The target, a plasmid stabilization protein from the Patescibacteria group: MYRPTYTRRFEKEIKKFPKKEQVGILEKIESILENPRKFSIKLETTQPTVYRLRAGEYRIFFGLDDREKIMKIAKVERRTTQTYR

The starting binder, an antibody Fv: VH: DVQLQESGPSLVKPSQTLSLTCSVTGDGIKFLWPSWIRKFPGNRLEYMGYVSPTGKTYYNPSLKSRISITRDTSKNQYYLDLNSVTTEDTATYYCANELLPYWGQGTLVTVSA VL: DIVLTQSPATLSVTPGNSVSLSCRASQSVESLLHWYQQKSHESPRLLIKAASTRVSGIPSRFSGSGSGTDFTLSINSVETEDFGMYFCQQSYSRLLTFGGGTKLEIK

The predicted pose of the binder on its target:
Amino acid sequence: MYRPTYTRRFEKEIKKFPKKEQVGILEKIESILENPRKFSIKLETTQPTVYRLRAGEYRIFFGLDDREKIMKIAKVERRTTQTYR
Amino acid sequence: DVQLQESGPSLVKPSQTLSLTCSVTGDGIKFLWPSWIRKFPGNRLEYMGYVSPTGKTYYNPSLKSRISITRDTSKNQYYLDLNSVTTEDTATYYCANELLPYWGQGTLVTVSA
Amino acid sequence: DIVLTQSPATLSVTPGNSVSLSCRASQSVESLLHWYQQKSHESPRLLIKAASTRVSGIPSRFSGSGSGTDFTLSINSVETEDFGMYFCQQSYSRLLTFGGGTKLEIK
Repeated sequence: MYRPTYTRRFEKEIKKFPKKEQVGILEKIESILENPRKFSIKLETTQPTVYRLRAGEYRIFFGLDDREKIMKIAKVERRTTQTYR
Repeated sequence: DVQLQESGPSLVKPSQTLSLTCSVTGDGIKFLWPSWIRKFPGNRLEYMGYVSPTGKTYYNPSLKSRISITRDTSKNQYYLDLNSVTTEDTATYYCANELLPYWGQGTLVTVSA
Repeated sequence: DIVLTQSPATLSVTPGNSVSLSCRASQSVESLLHWYQQKSHESPRLLIKAASTRVSGIPSRFSGSGSGTDFTLSINSVETEDFGMYFCQQSYSRLLTFGGGTKLEIK
């Protein structure tokens, strides 16, 4: 099981959302700790590798350290209706 | 930069419930995964379980019928309840952060008639 | 449960000499094996995480090696402050387990 860590950026960003939605974001993160890659999309092949997880109207961005089994949660943002990533 | 401190009784009678409190201070405590570990006489360490930031629990199967880990997030406090104790539950009890190597100072609990 | 077997149970050493402590797992834990030091009346202190990564602030005389089932903690030029108990711990399973410990004592 990966162990989640949270950046200060993520901690600040999540507080902007309604508390019910904060719980939903955290529950989604907790639900994938056994296999984070299975439930996420790999975004960049430059360093470090970034993964994206959808939680309802939110996108969660994270990195993985496979040797220490750490899921580093970097940021969270609300989805827009039009995203041209 | 998390600090953990155990508190509770040092003496509990057999068949009673052992109840301990972990008080947490510092930055980032909202995302902590508090856990309980105990050290028996003779230096054996046993992992007891954790509670997640969303309140999900995991318990050591050997304790599952007797253990409860709960929280009060408004007080930044986490609780261990161990039911039906015997003298074999005499140990030093630690609260710790499973995700980071922070351990409290530990509290010795003796189970004795 | 993943059983961790530490050897020897007690290791007597003269300060300045080097020692190695063994931890053997009942099944592969990959690199998810950690080493703690516990001195009398203190809480455990994490020395080495993930088999070989020294934690910030730990003296360079401490090093770890191994993967899978066989792990070693090495202490080069033991100092008097190093005497105490040493435990290995695995985090491969959600049920964390600890070794029985090695007591490092003055010869």

The site spans strands, helices and loops of the target. The antibody's heavy chain (HC) covers a largely nonpolar patch of P4, Y6, F10, I14, L26 and L33, along with the charged R3, E11, E27 and E30. The light chain (LC) meets M1, R67, E68 and K69.

Binder residues carry HC or LC, and unprefixed residues are the target's. Numbering is sequential along each chain. All structures and binding outcomes here are computed, and none has been measured. Each candidate is compared with the best design so far, the incumbent.

## Candidate 1: HC T54S

The binder is altered by HC T54S, replacing a threonine that touches L26, E27 and E30 and hydrogen-bonds to E30. Its predicted grip is thereby tightened, and the candidate becomes the incumbent. Serine keeps the hydrogen bonding but no longer presses against E30, while HC P53 gains contact with Y6 and L26. Removing the methyl group may let the loop settle closer.

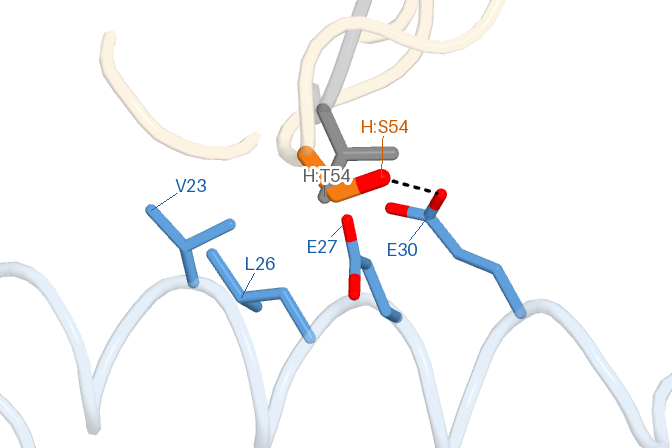
HC T54S, with the old side chain gray, the new one orange, and target V23, L26, E27 and E30 blue. Dashes in these pictures mark polar contacts in a single prediction; the text goes by what most predictions agree on, which may be fewer bonds.

## Candidate 2: HC S54N

HC S54N exchanges the hydroxyl that bonds to E30 for an amide. This variant is predicted to be a far weaker binder, and the incumbent stays. Asparagine's side chain bonds to E27 instead, and HC P53 loses Y6 and L26. The longer group probably displaces the loop.

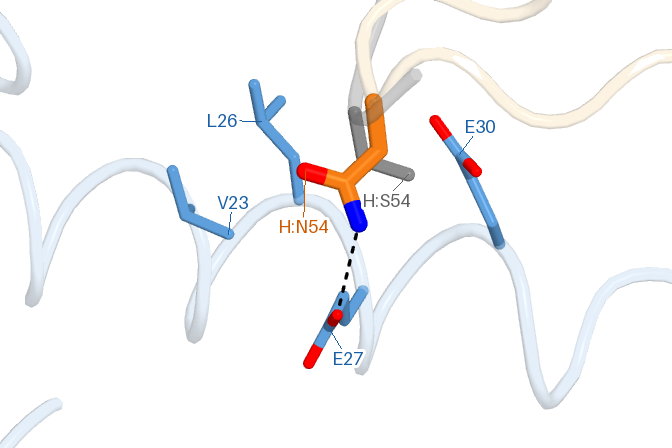
HC S54N beside target V23, L26, E27 and E30.

## Candidate 3: LC S31Q

LC S31 hydrogen-bonds to the backbone of R67. If we introduce LC S31Q, predicted binding holds about steady, and the mutation is not kept. Glutamine rests against R67 without that bond, and HC W33 gains a hydrogen bond to Y6. The changes may roughly cancel.

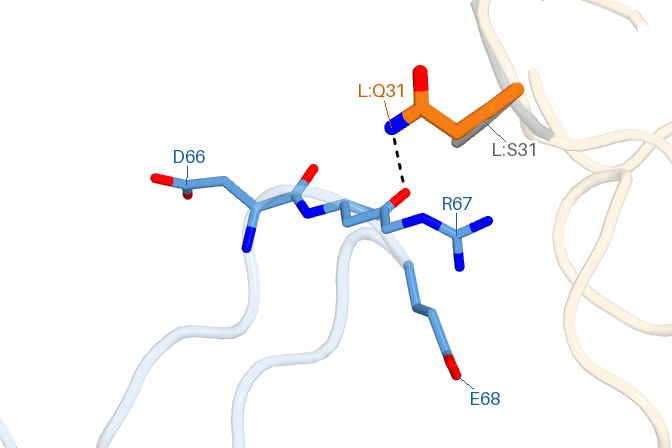
LC S31Q with target D66, R67 and E68.

## Candidate 4: HC P53H

HC P53H replaces the proline lying against Y6 and L26. The variant's computed affinity is far lower than the incumbent's, so proline remains. Histidine keeps L26 and adds a backbone hydrogen bond to E30, but loses Y6. Its ring is probably too bulky for this space.

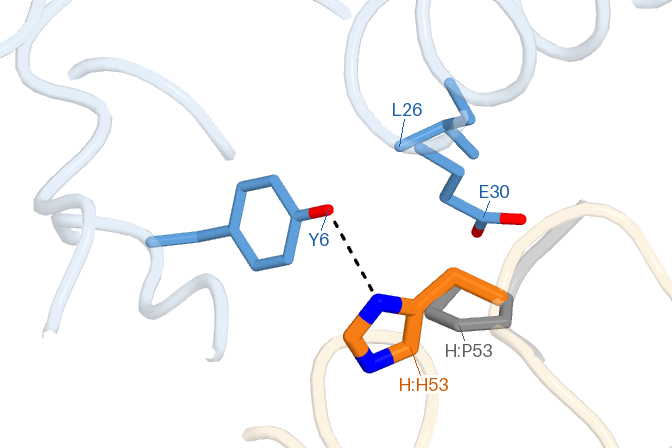
HC P53H near target Y6, L26 and E30.

## Candidate 5: HC S52R

The binder is altered by HC S52R, at another serine bonded to E30. Its modelled grip is greatly loosened, and the candidate is dropped. Arginine touches E30 with neither a hydrogen bond nor a salt bridge, and HC W33 loses contact with E30. An opposite charge apparently offers little without suitable geometry.

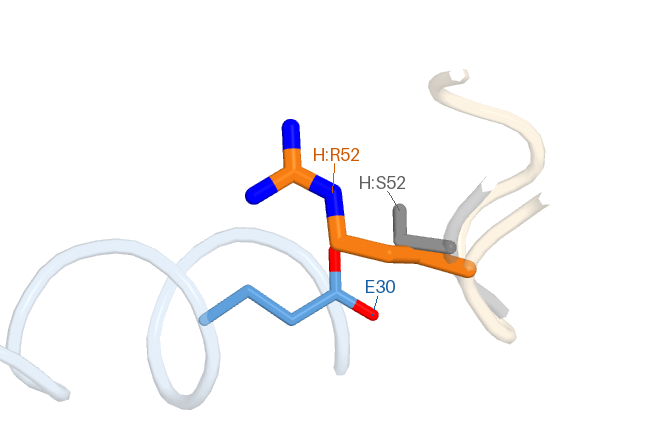
HC S52R beside target E30.

## Candidate 6: HC P53L

HC P53L puts leucine where proline meets Y6 and L26. The variant is a weaker binder in the prediction and is set aside. Leucine retains those neighbours and adds a backbone bond to E30, but HC F31 loses L26. The added bulk may interfere with the phenylalanine's fit.

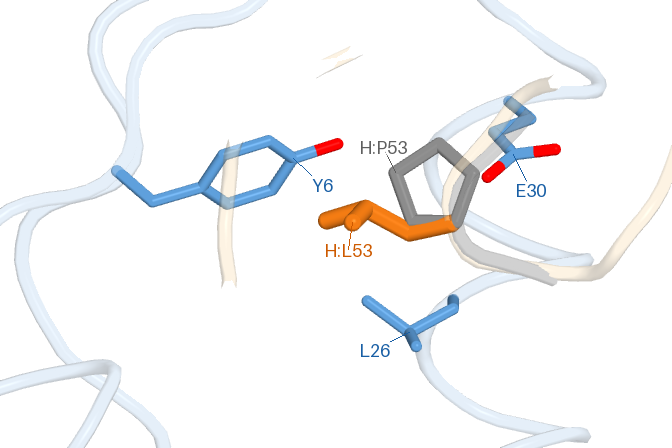
HC P53L with target Y6, L26 and E30.

## Candidate 7: HC P53S

If we introduce HC P53S at the same proline against Y6 and L26, we see tighter predicted binding, and the candidate becomes the incumbent. Serine gives up Y6, keeps L26 and bonds to E30 through its backbone, which unlike proline's has an amide hydrogen to donate. Histidine and leucine also make this bond, so it seems to pay only with a small side chain.

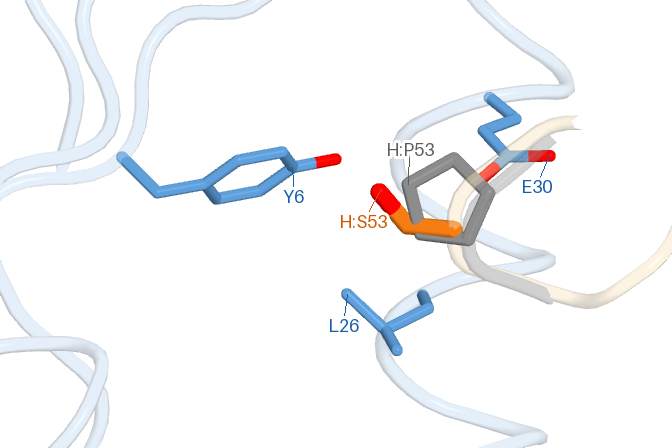
HC P53S near target Y6, L26 and E30.

## Candidate 8: HC E98I

HC E98I removes a glutamate that lies against R3 and forms a salt bridge with it. Computed affinity is about the same, and the incumbent stands. Isoleucine only grazes R3, suggesting that the bridge adds little, perhaps because pairing the charges costs them hydration.

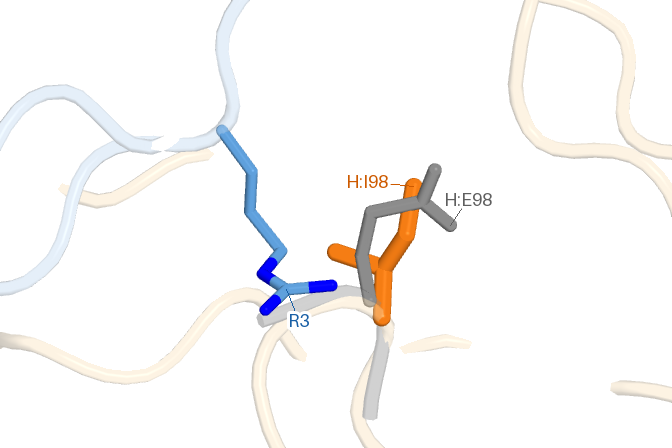
HC E98I beside target R3.

## Candidate 9: HC F31I/LC T53L

The binder is altered by HC F31I/LC T53L. The phenylalanine nestles among Y6, F10, E11, I14, K15 and L26, and the threonine hydrogen-bonds to R67. The predicted grip is loosened, and neither mutation is kept. Isoleucine does not reach I14 or K15, while leucine touches R67 and E68 without the bond. Either loss could be responsible.

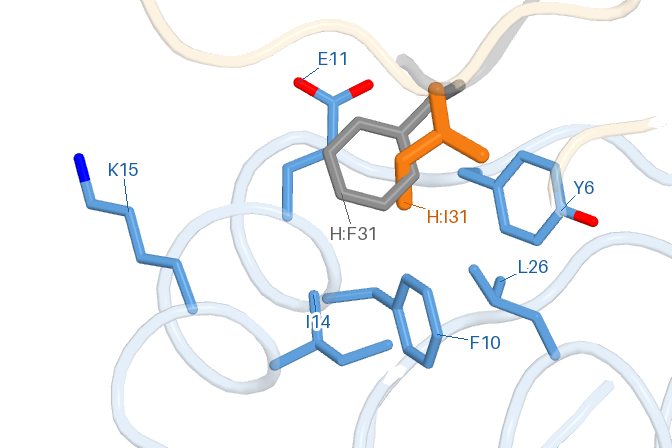
HC F31I among target Y6, F10, E11, I14, K15 and L26.

## Candidate 10: HC K56R/LC L32E

HC K56R/LC L32E changes a lysine touching E27 and a leucine touching E68 and K69. The variant is modelled as a far weaker binder and is discarded. Arginine only brushes the target, glutamate keeps K69 but loses E68, and HC S53 parts from L26 and E30. Repulsion between the new glutamate and E68 is plausible, though the mutations' effects cannot be separated.

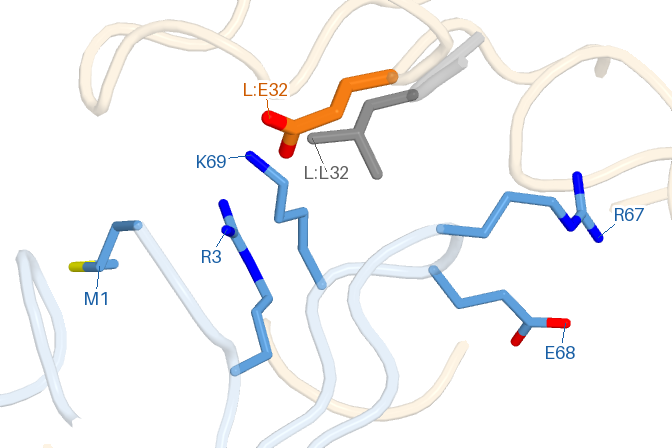
LC L32E with target M1, R3, R67, E68 and K69.

## Candidate 11: LC K49Y

LC K49, a framework residue, forms a salt bridge with E68. If we introduce LC K49Y, we see looser predicted binding, so lysine stays. Tyrosine still touches E68 but cannot complement its charge, which probably explains the loss.

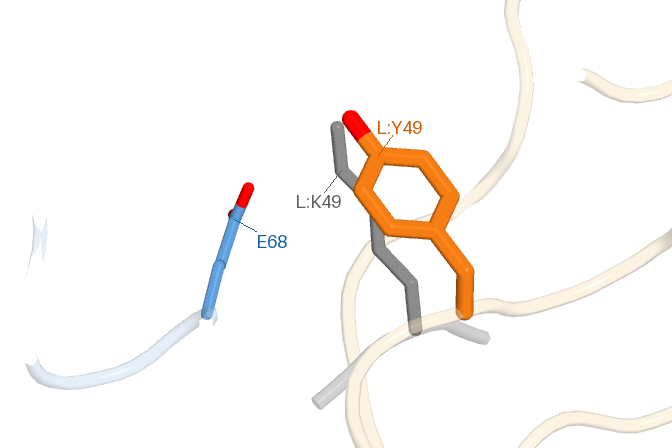
LC K49Y beside target E68.

## Candidate 12: HC S53V

HC S53V replaces the serine that touches L26 and bonds through its backbone to E30. The expected affinity is far lower, and the incumbent holds. Valine keeps L26 but loses the bond. Branching so near the backbone may push the loop out of position.

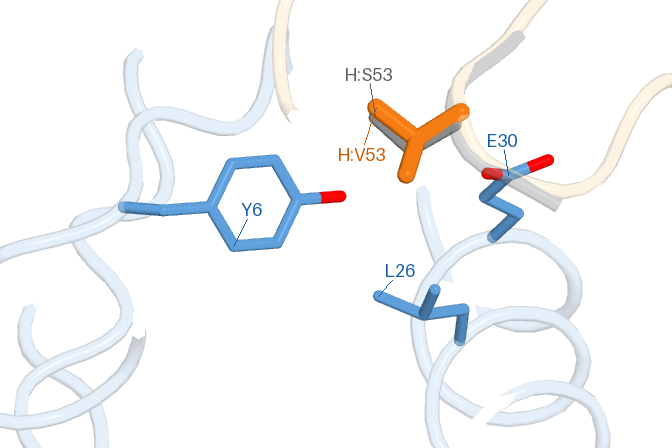
HC S53V near target Y6, L26 and E30.

## Candidate 13: HC G28S/S53A

The binder is altered by HC G28S/S53A, changing a glycine with no lasting target contact and the serine that meets L26 and E30. Its predicted grip is tightened, and both mutations enter the incumbent. Alanine keeps L26 and the backbone bond while also reaching Y6. HC W33 and HC L99 engage Y6 too, and LC S93 gains a backbone bond to R3. A small nonpolar group plausibly suits this spot, but HC S28, though it has no lasting contact either, may contribute indirectly.

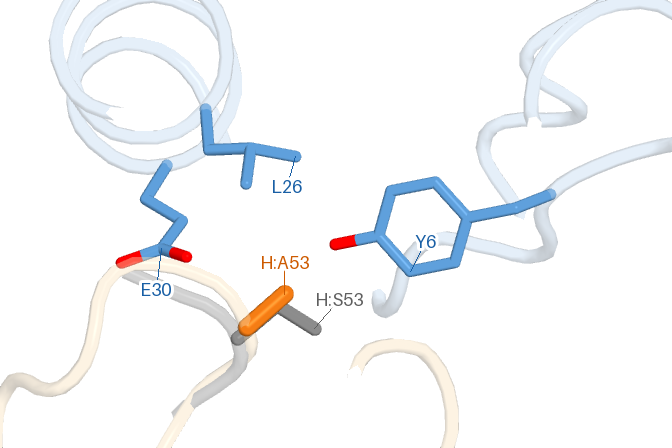
HC S53A with target Y6, L26 and E30.

## Candidate 14: LC Y92N

LC Y92N replaces a tyrosine that only skims M1. Computed affinity is essentially unchanged, and the mutation is not adopted. Asparagine makes glancing contact with M1 and K69, so the position appears peripheral. A new salt bridge between HC K56 and E27 brings no evident net gain.

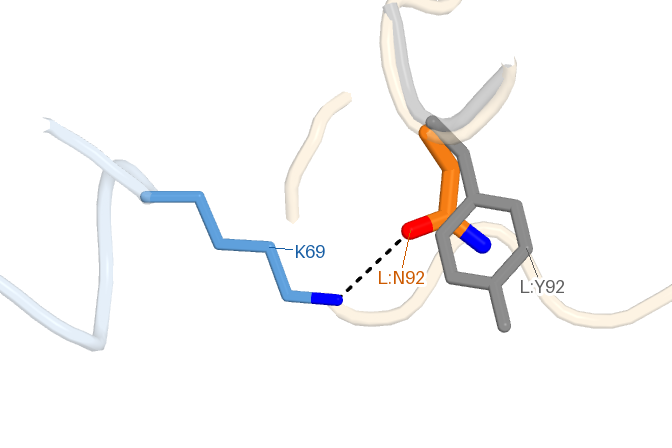
LC Y92N beside target K69.

## Candidate 15: HC S54Q/LC Y92S

HC S54Q/LC Y92S changes a serine bonded to E30 and the tyrosine near M1. The variant is predicted to be a far weaker binder and is not kept. Glutamine touches E30 without the side-chain bond, LC S92 has no lasting contact, and HC W33 loses its bond to Y6. The resemblance to HC S54N points toward glutamine as the cause, without isolating it.

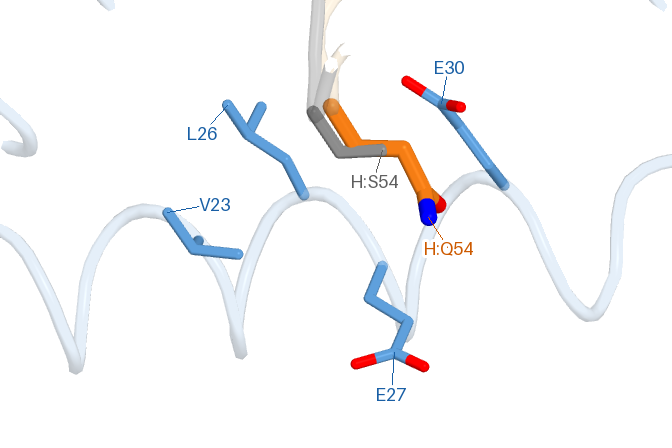
HC S54Q near target V23, L26, E27 and E30.

## Candidate 16: HC S54T

HC S54 lies against L26 and E27 and bonds to E30. If we introduce HC S54T, restoring the starting residue, predicted binding loosens, so serine stays. Threonine preserves the bonding and presses on E30, but HC W33 loses its bond to Y6, HC K56 leaves E27, and LC E30 loses a salt bridge with K69. The extra methyl group seems to disturb the wider fit.

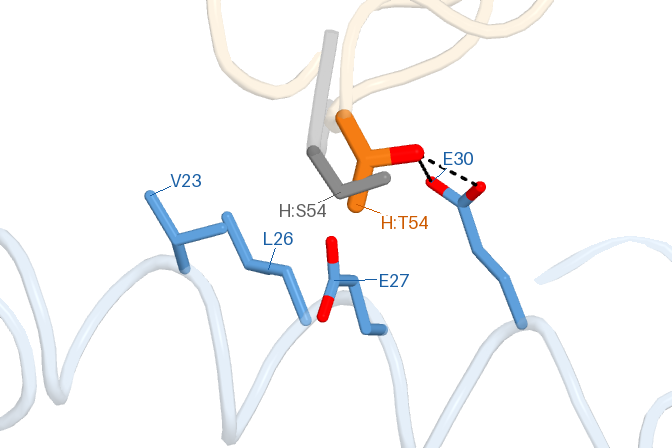
HC S54T with target V23, L26, E27 and E30.

## The resulting design

The best design overall is candidate 13, which carries HC G28S/P53A/T54S with an unchanged LC and is predicted to bind far better than the start.

Its sequence: VH: DVQLQESGPSLVKPSQTLSLTCSVTGDSIKFLWPSWIRKFPGNRLEYMGYVSASGKTYYNPSLKSRISITRDTSKNQYYLDLNSVTTEDTATYYCANELLPYWGQGTLVTVSA VL: DIVLTQSPATLSVTPGNSVSLSCRASQSVESLLHWYQQKSHESPRLLIKAASTRVSGIPSRFSGSGSGTDFTLSINSVETEDFGMYFCQQSYSRLLTFGGGTKLEIK

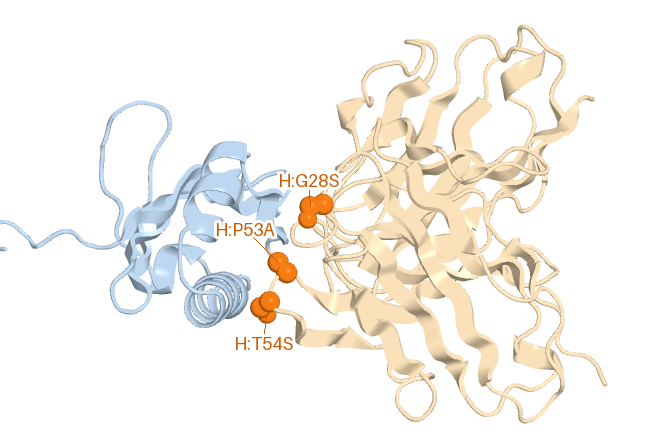
The final complex, with the target pale blue, the binder pale orange, and side chains that differ from the start as orange spheres.

## What the target wants

The predictions favor small side chains where the heavy chain meets L26 and E30. Serines at HC 52 and HC 54 offer hydroxyls to E30, while alanine or serine at HC 53 allows a backbone bond with little bulk. Larger or branched residues in this stretch fare worse, even when the hydrogen bonds survive.

Around that loop, the favored design keeps the aromatic HC F31 and HC W33 on the nonpolar patch, although the former is changed only alongside another mutation and the latter never. At E68, the predictions favor the positive charge of LC K49 and, less certainly, a nonpolar residue over an acid at LC 32. LC 31, LC 92 and HC 98 each tolerate a substitution with no predicted gain. The main things to avoid are crowding E30 and leaving E68 without its charged partner.